# Binding a mixed polar and hydrophobic site on a fungal protein

A site that mixes aromatic and aliphatic side chains with charged groups and exposed backbone poses a chemical problem: a binder must cover the nonpolar surface without stranding polar atoms away from water. The site considered here belongs to a putative gamma-glutamylcyclotransferase from *Gymnopilus junonius*, and the binder was an 80-residue helical minibinder.

Target sequence: MANQTNQPTPRPLFLYGTLRALQLLACVLTSDPEELDQIRPLIQPAILRGYSCVSIVGKEFPALVVVSDDTNEKSLVHVDGLLLRPQTDLQRRKIHDFMGSAFKVIKVEPLVILKKKEHGVQIEEKVKVDADVYLWNGHLELVKGKPWSFTRFERENLAGWLEIYSGMTFST

Starting binder: MSREEELRRQAEEILERLKRRLRRLLAEAPDGEEKYRAYEGFYRMVKRLPDVGHKGPLIEEEEAEAAIEEGRRVLEAALA

Backbone model:
């Protein structure tokens, strides 16, 4: 989607945690959890290899951590998520305002999942994309490797999060 | 005002909305069981506020606990 002002588009961002919930993403980007039509064109399913999405002690949101290089298992571990393509610097800044100093931005290469039709057959292609992600930058004892479940978050926590974050303004 | 200060200000507005909602639900509740359910909903929402902010607590734990205790007093008055 081209920017009409010829400004470069922001870098894509891999979303692995609570912002996989589209209503919450809509809250952050638009202040309205019902604005899903604005959000859906900005996202694609994606995976990120070499990282784990783990619980943080006492928090309902997760951390992304690097899988240890010592085990040769780095390429076998992945996180399911979404690739977000912000269309403006403001959209990118709103995500940054939502995140905090316990996270740091790093460059990663998630695989975007594309569905194509070739010779009459539906196939899936995985395409590497240069992107950013929010990596855990807090105390390591808080992230002791317990998996974080997005499905549980959606079922048990999302409604409360939407109530808190609906109508909040994330600004420049 | 910093972005962190603005988010905290917005969180204070949410806390005030939750307090108003509790008073309304207590006034509308037909019996004590429904009054206790209203307080439980308030408790769970206010208790969550320190723990959902990536930039630190949206509301400090001490403030959340004070609001929870005030809500309990409001409940007790409504039960009398």
């Amino acid at each position: 989607m081209a920017n009409q002002t010829n400004q470069p588009t922001p870098r894509p961002l891999f979303l692995y945690g609570t912002l996989r919930a589209l209503q919450l993403l809509a809250c952050v980007l638009t202040s309205d959890p019902e604005e899903l039509d604005q959000i859906r064109p900005l996202i694609q399913p994606a995976i990120l290899r070499g990282y784990s999405c783990v619980s943080i002690v006492g928090k309902e949101f997760p951390a992304l951590v690097v899988v240890s290089d010592d085990t040769n298992e780095k390429s076998l571990v992945h996180v399911d998520g979404l690739l977000l393509r912000p269309q403006t610097d403001l959209q990118r800044r709103k995500i940054h305002d939502f995140m905090g100093s316990a996270f740091k931005v790093i460059k990663v290469e998630p695989l975007v999942i594309l569905k194509k039709k070739e010779h009459g057959v539906q196939i899936e292609e995985k395409v590497k994309v240069d992107a950013d992600v929010y990596l855990w930058n807090g105390h390591l004892e808080l992230v002791k490797g317990k998996p974080w479940s997005f499905t549980r978050f959606e079922r048990e926590n999302l409604a409360g999060w939407l109530e808190i974050y609906s109508g909040m303004t994330f600004s420049t | 005002m910093s972005r962190e200060e603005e988010l905290r200000r917005q969180a204070e507005e949410i806390l005030e909305r939750l307090k108003r909602r509790l008073r309304r639900l207590l006034a509308e509740a037909p019996d004590g069981e429904e009054k206790y359910r209203a307080y439980e909903g308030f408790y769970r929402m206010v208790k969550r506020l320190p723990d959902v902010g990536h930039k630190g607590p949206l509301i400090e734990e001490e403030e959340a606990e004070a609001a929870i205790e005030e809500g309990r007093r409001v409940l007790e008055a409504a039960l009398a």

All structures and outcomes were computed, and no affinity was measured. A script chose the changes, and each design was compared with the best so far, called the template.

Initially, the binder's first helix ran past target Glu163, Ile164 and Met168 through Phe170, with binder Arg3 paired to target Asp97. Its second helix covered the target helix spanning Gly160 to Tyr165, and the following loop reached target Phe61, Phe98, Met99 and Phe103.

## The first helix and the loop

Q10R/L18P was predicted to weaken binding greatly. Binder Gln10 had rested against target Met168 and Thr169, hydrogen bonding to the latter's backbone, while binder Leu18 only grazed target Glu163. The variant could not be placed reliably. Proline may have disrupted the helix, but its effect was not separated from that of arginine.

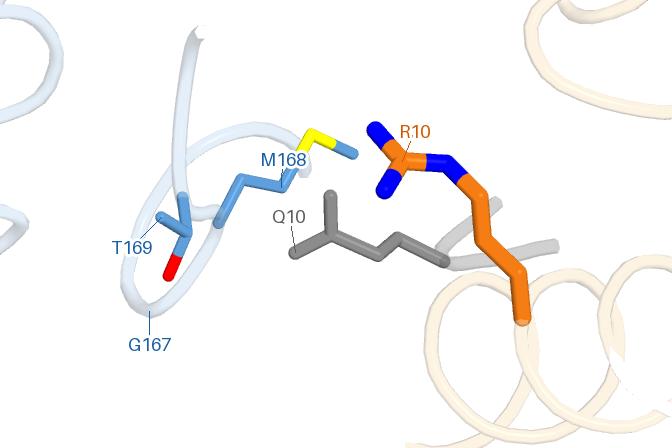
Q10R beside target Gly167, Met168 and Thr169, with the old side chain gray, the new one orange and target residues blue. Here and below, any dashes link polar atoms that lie close in one sampled model; the description keeps to bonds found in a majority of the models.

The I14V mutant looked like an improvement in predicted binding and became the template. Binder Ile14 had contacted target Ile164 and Met168. The shorter valine kept only Ile164, while binder Leu58 gained contact with target Tyr165. Removing a methyl group may have let neighboring surfaces settle together.

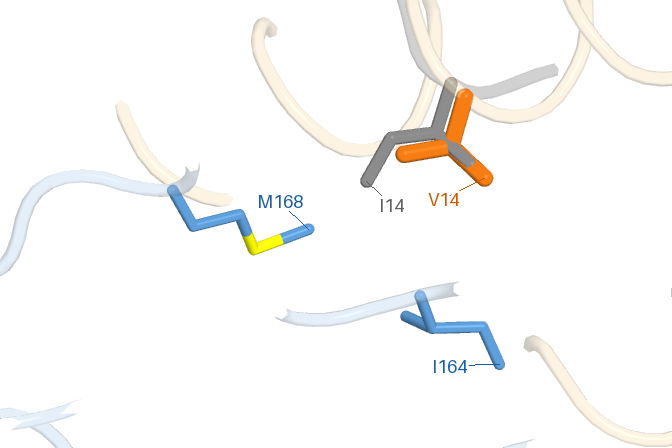
I14V beside target Ile164 and Met168.

K55L gave a far worse predicted binder. In the binder's loop, Lys55 had lain against target Asp97 and Met99 and hydrogen bonded to the Met99 backbone. Leucine made only glancing contacts, and the binder shifted, separating its Leu7 from target Phe170 and breaking the bond from its Gln10 to target Thr169. This backbone-rich spot probably suited a polar side chain better.

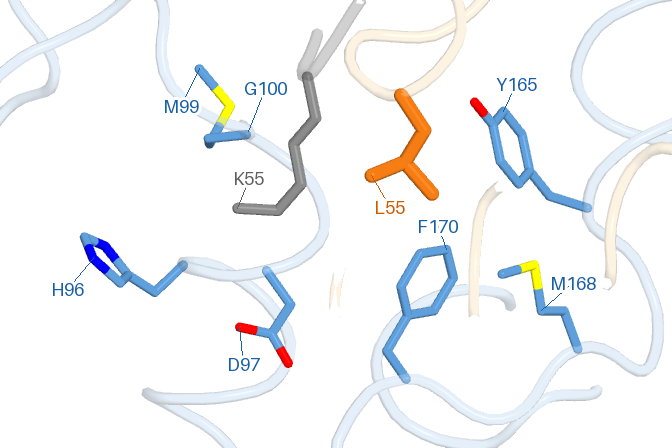
K55L with target His96, Asp97, Met99, Gly100, Tyr165, Met168 and Phe170.

For L7I/Q10A, the computed verdict was much weaker binding. Binder Leu7 had packed against target Phe170, and binder Gln10 had touched target Met168 and bonded to the Thr169 backbone. No dependable arrangement emerged for the variant. Alanine cannot form a side-chain hydrogen bond, and isoleucine branches closer to the helix than leucine, so either change could have contributed.

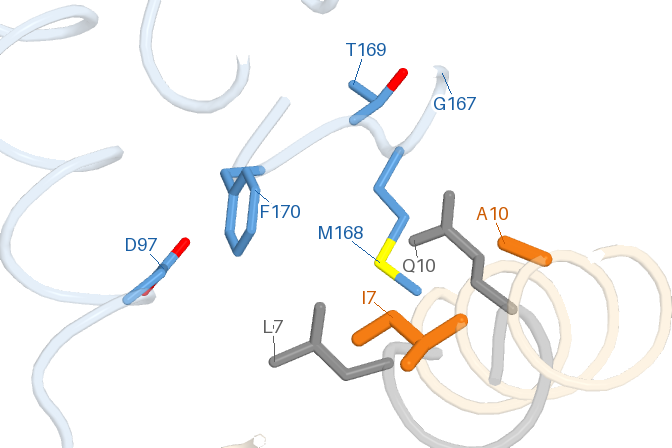
L7I/Q10A with target Asp97 and Gly167 through Phe170.

## The second helix and its junction with the loop

The P50A/K55S mutant was modelled as a step forward, and both changes were kept. Binder Pro50 had brushed target Lys59, whereas alanine made no lasting contact. Binder Ser55 exchanged lysine's contacts with target Asp97 and Met99 for hydrogen bonds to the side chain and backbone of target Ser101. Binder Arg48 also reached target Trp161, while binder Leu58 left target Tyr165. The small hydroxyl side chain, a more regular helix, or both may have helped.

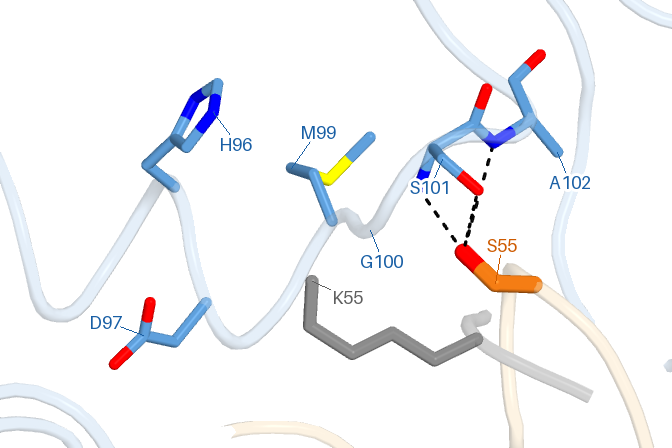
K55S with target His96, Asp97 and Met99 through Ala102.

V52Y produced a much poorer binder in the prediction. Binder Val52 had nestled among target Trp161, Ile164 and Tyr165, its backbone hydrogen bonded to Tyr165. Tyrosine kept the aromatic neighbors but lost Ile164 and that bond. Binder Arg48 also left target Trp161, and binder Ser55 released the target Ser101 backbone, suggesting that the ring was too bulky to fit.

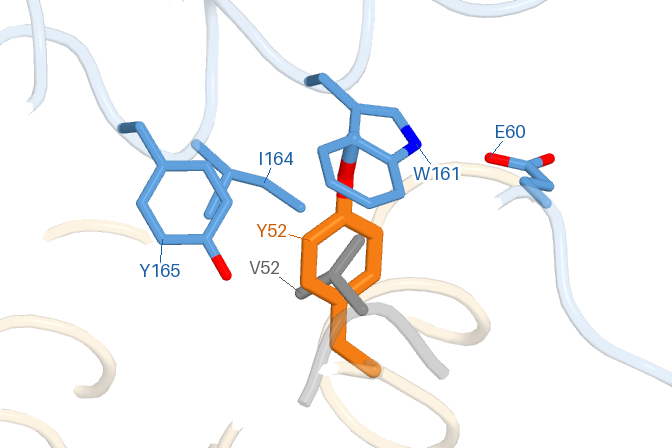
V52Y with target Glu60, Trp161, Ile164 and Tyr165.

With E13R/V52I, predicted binding held steady, and the template was unchanged. Binder position 13 had no persistent target contact with either charge. Binder Ile52 reproduced valine's packing against target Trp161, Ile164 and Tyr165, along with the backbone hydrogen bond, so there appeared to be room for an extra methyl group.

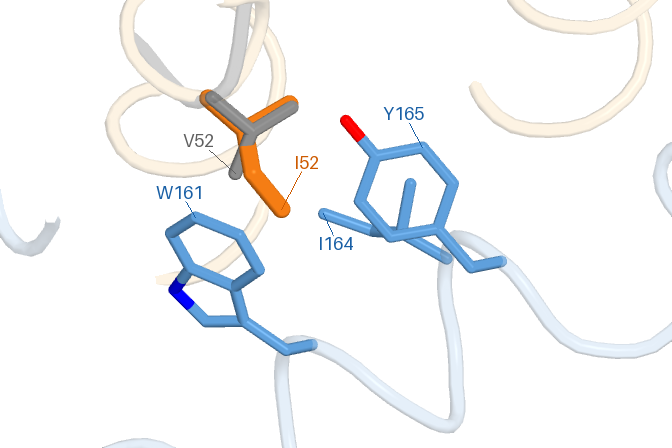
V52I among target Trp161, Ile164 and Tyr165.

The R44K mutant looked neutral for predicted binding and was not retained. Neither arginine nor lysine at this second-helix position engaged the target consistently, and the exchange preserved the positive charge.

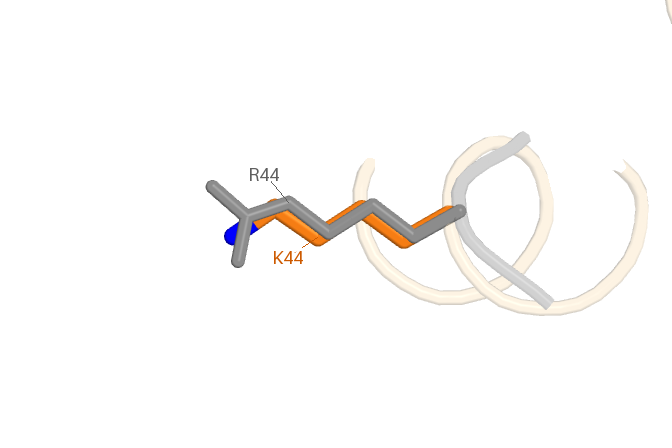
R44K, with no target residue near enough to be drawn.

L7N/Q10A/R21F/V52M yielded a far weaker predicted binder. Binder Asn7 lost leucine's packing against target Phe170, and binder Ala10 kept target Met168 but lost the Thr169 hydrogen bond. Binder Phe21 gave up arginine's salt bridge to target Glu163. Binder Met52 retained valine's packing partners without its backbone bond. A new bond from the binder Asp51 backbone to target Lys59 evidently did not offset these losses, whose individual costs were unresolved.

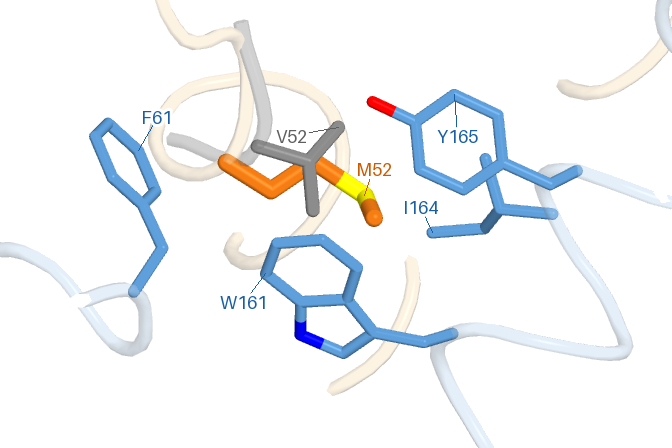
V52M with target Phe61, Trp161, Ile164 and Tyr165.

The computed verdict on M45P/V52F/H54F/S55F was sharply worsened binding. Binder Met45 had covered target Gly160, Glu163 and Ile164, but proline scarcely reached that helix. Binder Phe52 lost target Ile164 and the bond to Tyr165. Binder Phe54 kept target Phe61 and Phe98 but lost Met99, Phe103, Trp161 and histidine's bond to the Phe98 backbone. Binder Phe55 leaned on target Asp97 instead of bonding to Ser101. Helix distortion, crowding and lost hydrogen bonds were all plausible causes.

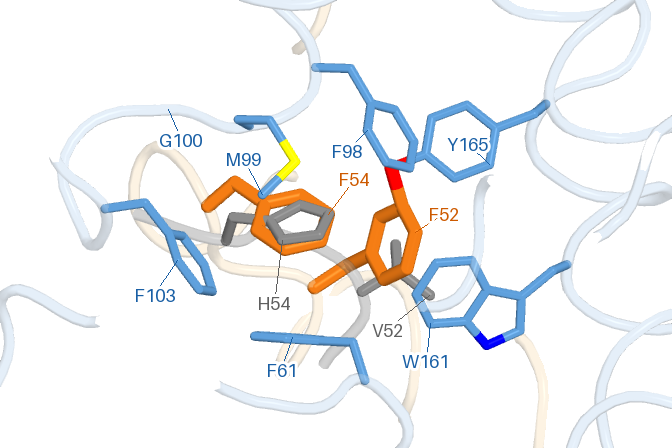
V52F/H54F with target residues including Phe61, Phe98, Trp161 and Tyr165.

The L22F/Y36E/V52I/G53Y mutant appeared to improve predicted binding, and all four changes entered the template. Binder Gly53 had only skimmed target Phe61, whereas tyrosine packed against target Phe98 and hydrogen bonded to the Asp97 backbone. Binder Ile52 kept valine's packing but not its backbone bond, and binder Leu58 gained target Met168. Binder positions 22 and 36 had no stable target contact before or after. The tyrosine offered the most visible explanation, although it was not added alone.

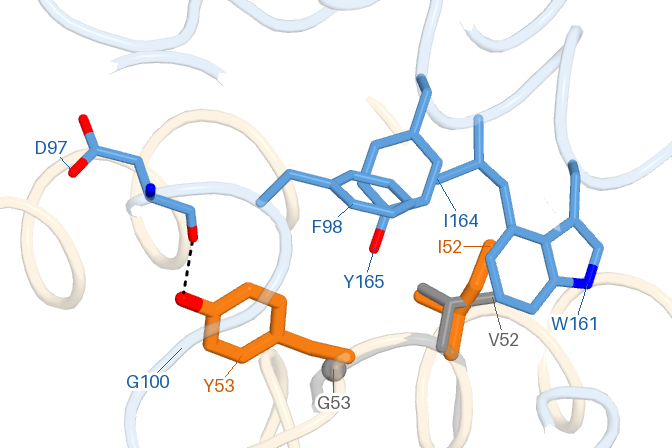
V52I/G53Y with target Asp97, Phe98, Gly100, Trp161, Ile164 and Tyr165.

## The charged rim and the aromatic surfaces

R17W/R21P/D51Q/L58I made a far worse predicted binder, with no trustworthy placement on the target. Binder Arg21 and Asp51 had formed salt bridges with target Glu163 and Lys59, respectively. Binder Arg17 had lightly touched the target helix, and binder Leu58 had rested on target Met168. Removing the paired charges or putting proline in the first helix could explain the result, but no single cause was established.

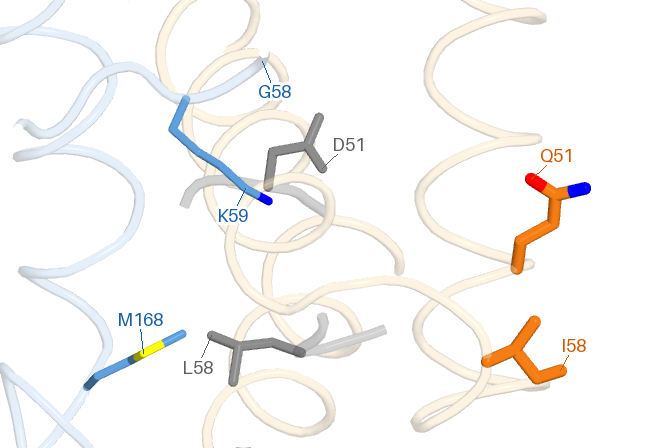
D51Q/L58I, laid onto the template's pose, with target Gly58, Lys59 and Met168.

For Q10M/H54L, the prediction was weaker binding. Binder Met10 lay against target Met168 and Thr169 but lacked glutamine's bond to the Thr169 backbone. Binder Leu54 retained target Phe61, Met99 and Phe103, while losing histidine's packing and hydrogen bond with Phe98. Nonpolar contact apparently did not compensate at one or both positions.

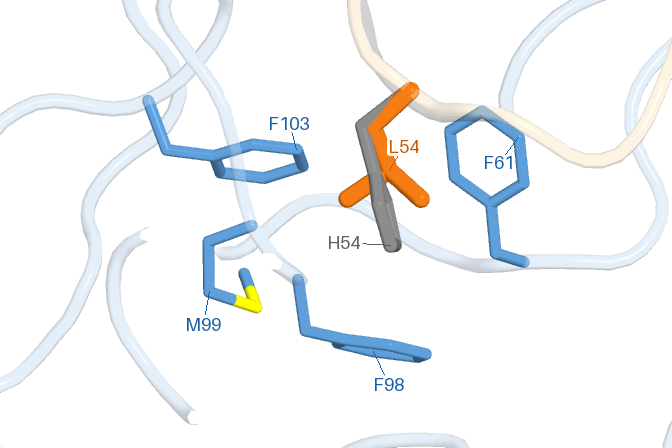
H54L among target Phe61, Phe98, Met99 and Phe103.

The I52V/Y53I mutant looked like a large step backward in modelled binding. Binder Ile53 abandoned tyrosine's contacts with target Asp97 and Phe98 and took over position 52's place against target Trp161, Ile164 and Tyr165. Binder Val52 moved to target Glu60, bonding backbone to backbone, and the bond to the target Phe98 backbone passed from binder His54 to Ser55. Since valine had served in earlier templates, isoleucine at 53 was the likelier cause of this slip in register.

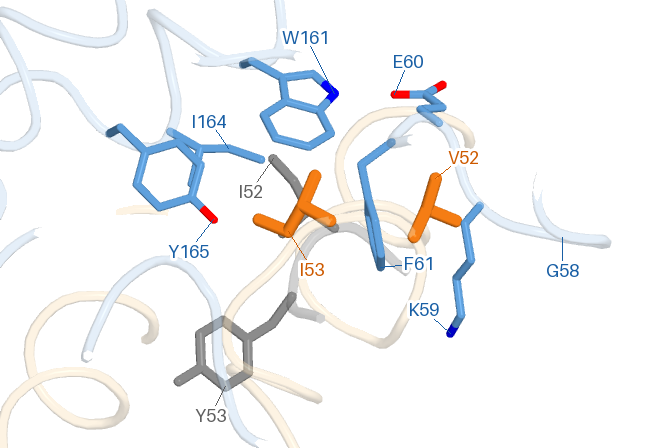
I52V/Y53I with target Gly58 through Phe61, Trp161, Ile164 and Tyr165.

L7E gave a much weaker binder by prediction. Binder Leu7 had covered target Phe170, whereas glutamate merely grazed target Asp97. In the binder's loop, Tyr53 lost its bond to target Asp97, and Ser55 lost those to the target Ser101 side chain and Ala102 backbone. New contacts from binder Leu18 to target Glu163 and binder Asp51 to target Lys59 did not compensate. A carboxylate was probably ill suited to a place between an aromatic ring and another acid.

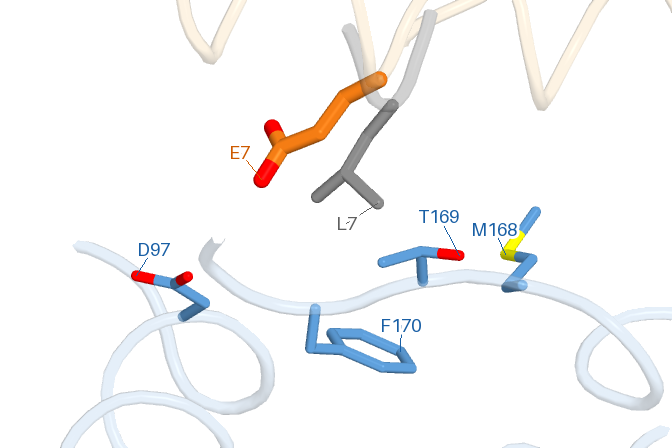
L7E with target Asp97, Met168, Thr169 and Phe170.

## The interface as a whole

The best design carried I14V/L22F/Y36E/P50A/V52I/G53Y/K55S and was predicted to bind far better than the starting binder.

Final binder: MSREEELRRQAEEVLERLKRRFRRLLAEAPDGEEKERAYEGFYRMVKRLADIYHSGPLIEEEEAEAAIEEGRRVLEAALA

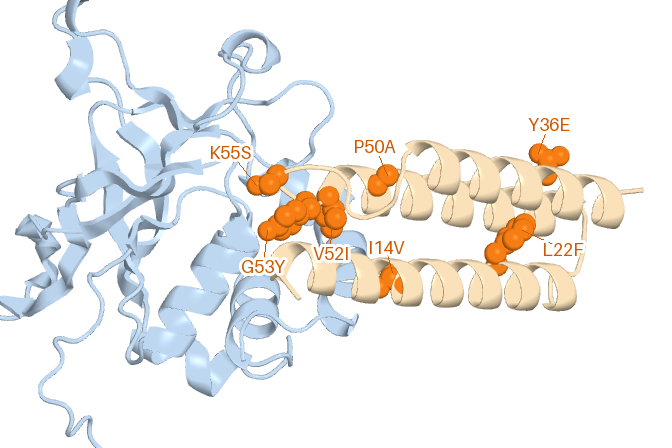
The final complex, with the target pale blue, the binder pale orange and side chains that differ from the start as orange spheres.

The predictions favored moderately sized aliphatic side chains on the target's hydrophobic surfaces: binder Leu7 against target Phe170, binder Val14 against target Ile164, and valine or isoleucine at binder position 52 among target Trp161, Ile164 and Tyr165. Binder Met45, Leu49 and Leu58 completed this packing.

Where target backbone was exposed, the favored side chains could hydrogen bond to it: binder Gln10, Tyr53, His54 and Ser55 with target Thr169, Asp97, Phe98 and Ser101, respectively. Much of that evidence came from combined changes. Binder Arg3, Arg21, Arg48 and Asp51 paired with target Asp97, Glu163, Glu60 and Lys59, although none of these salt bridges was tested alone.

The predictions disfavored an acid at binder position 7, an aromatic ring at 52 and leucine at 55. Less directly, they also argued against isoleucine at 53, nonpolar replacements at 10 and 54, and new prolines within the helices.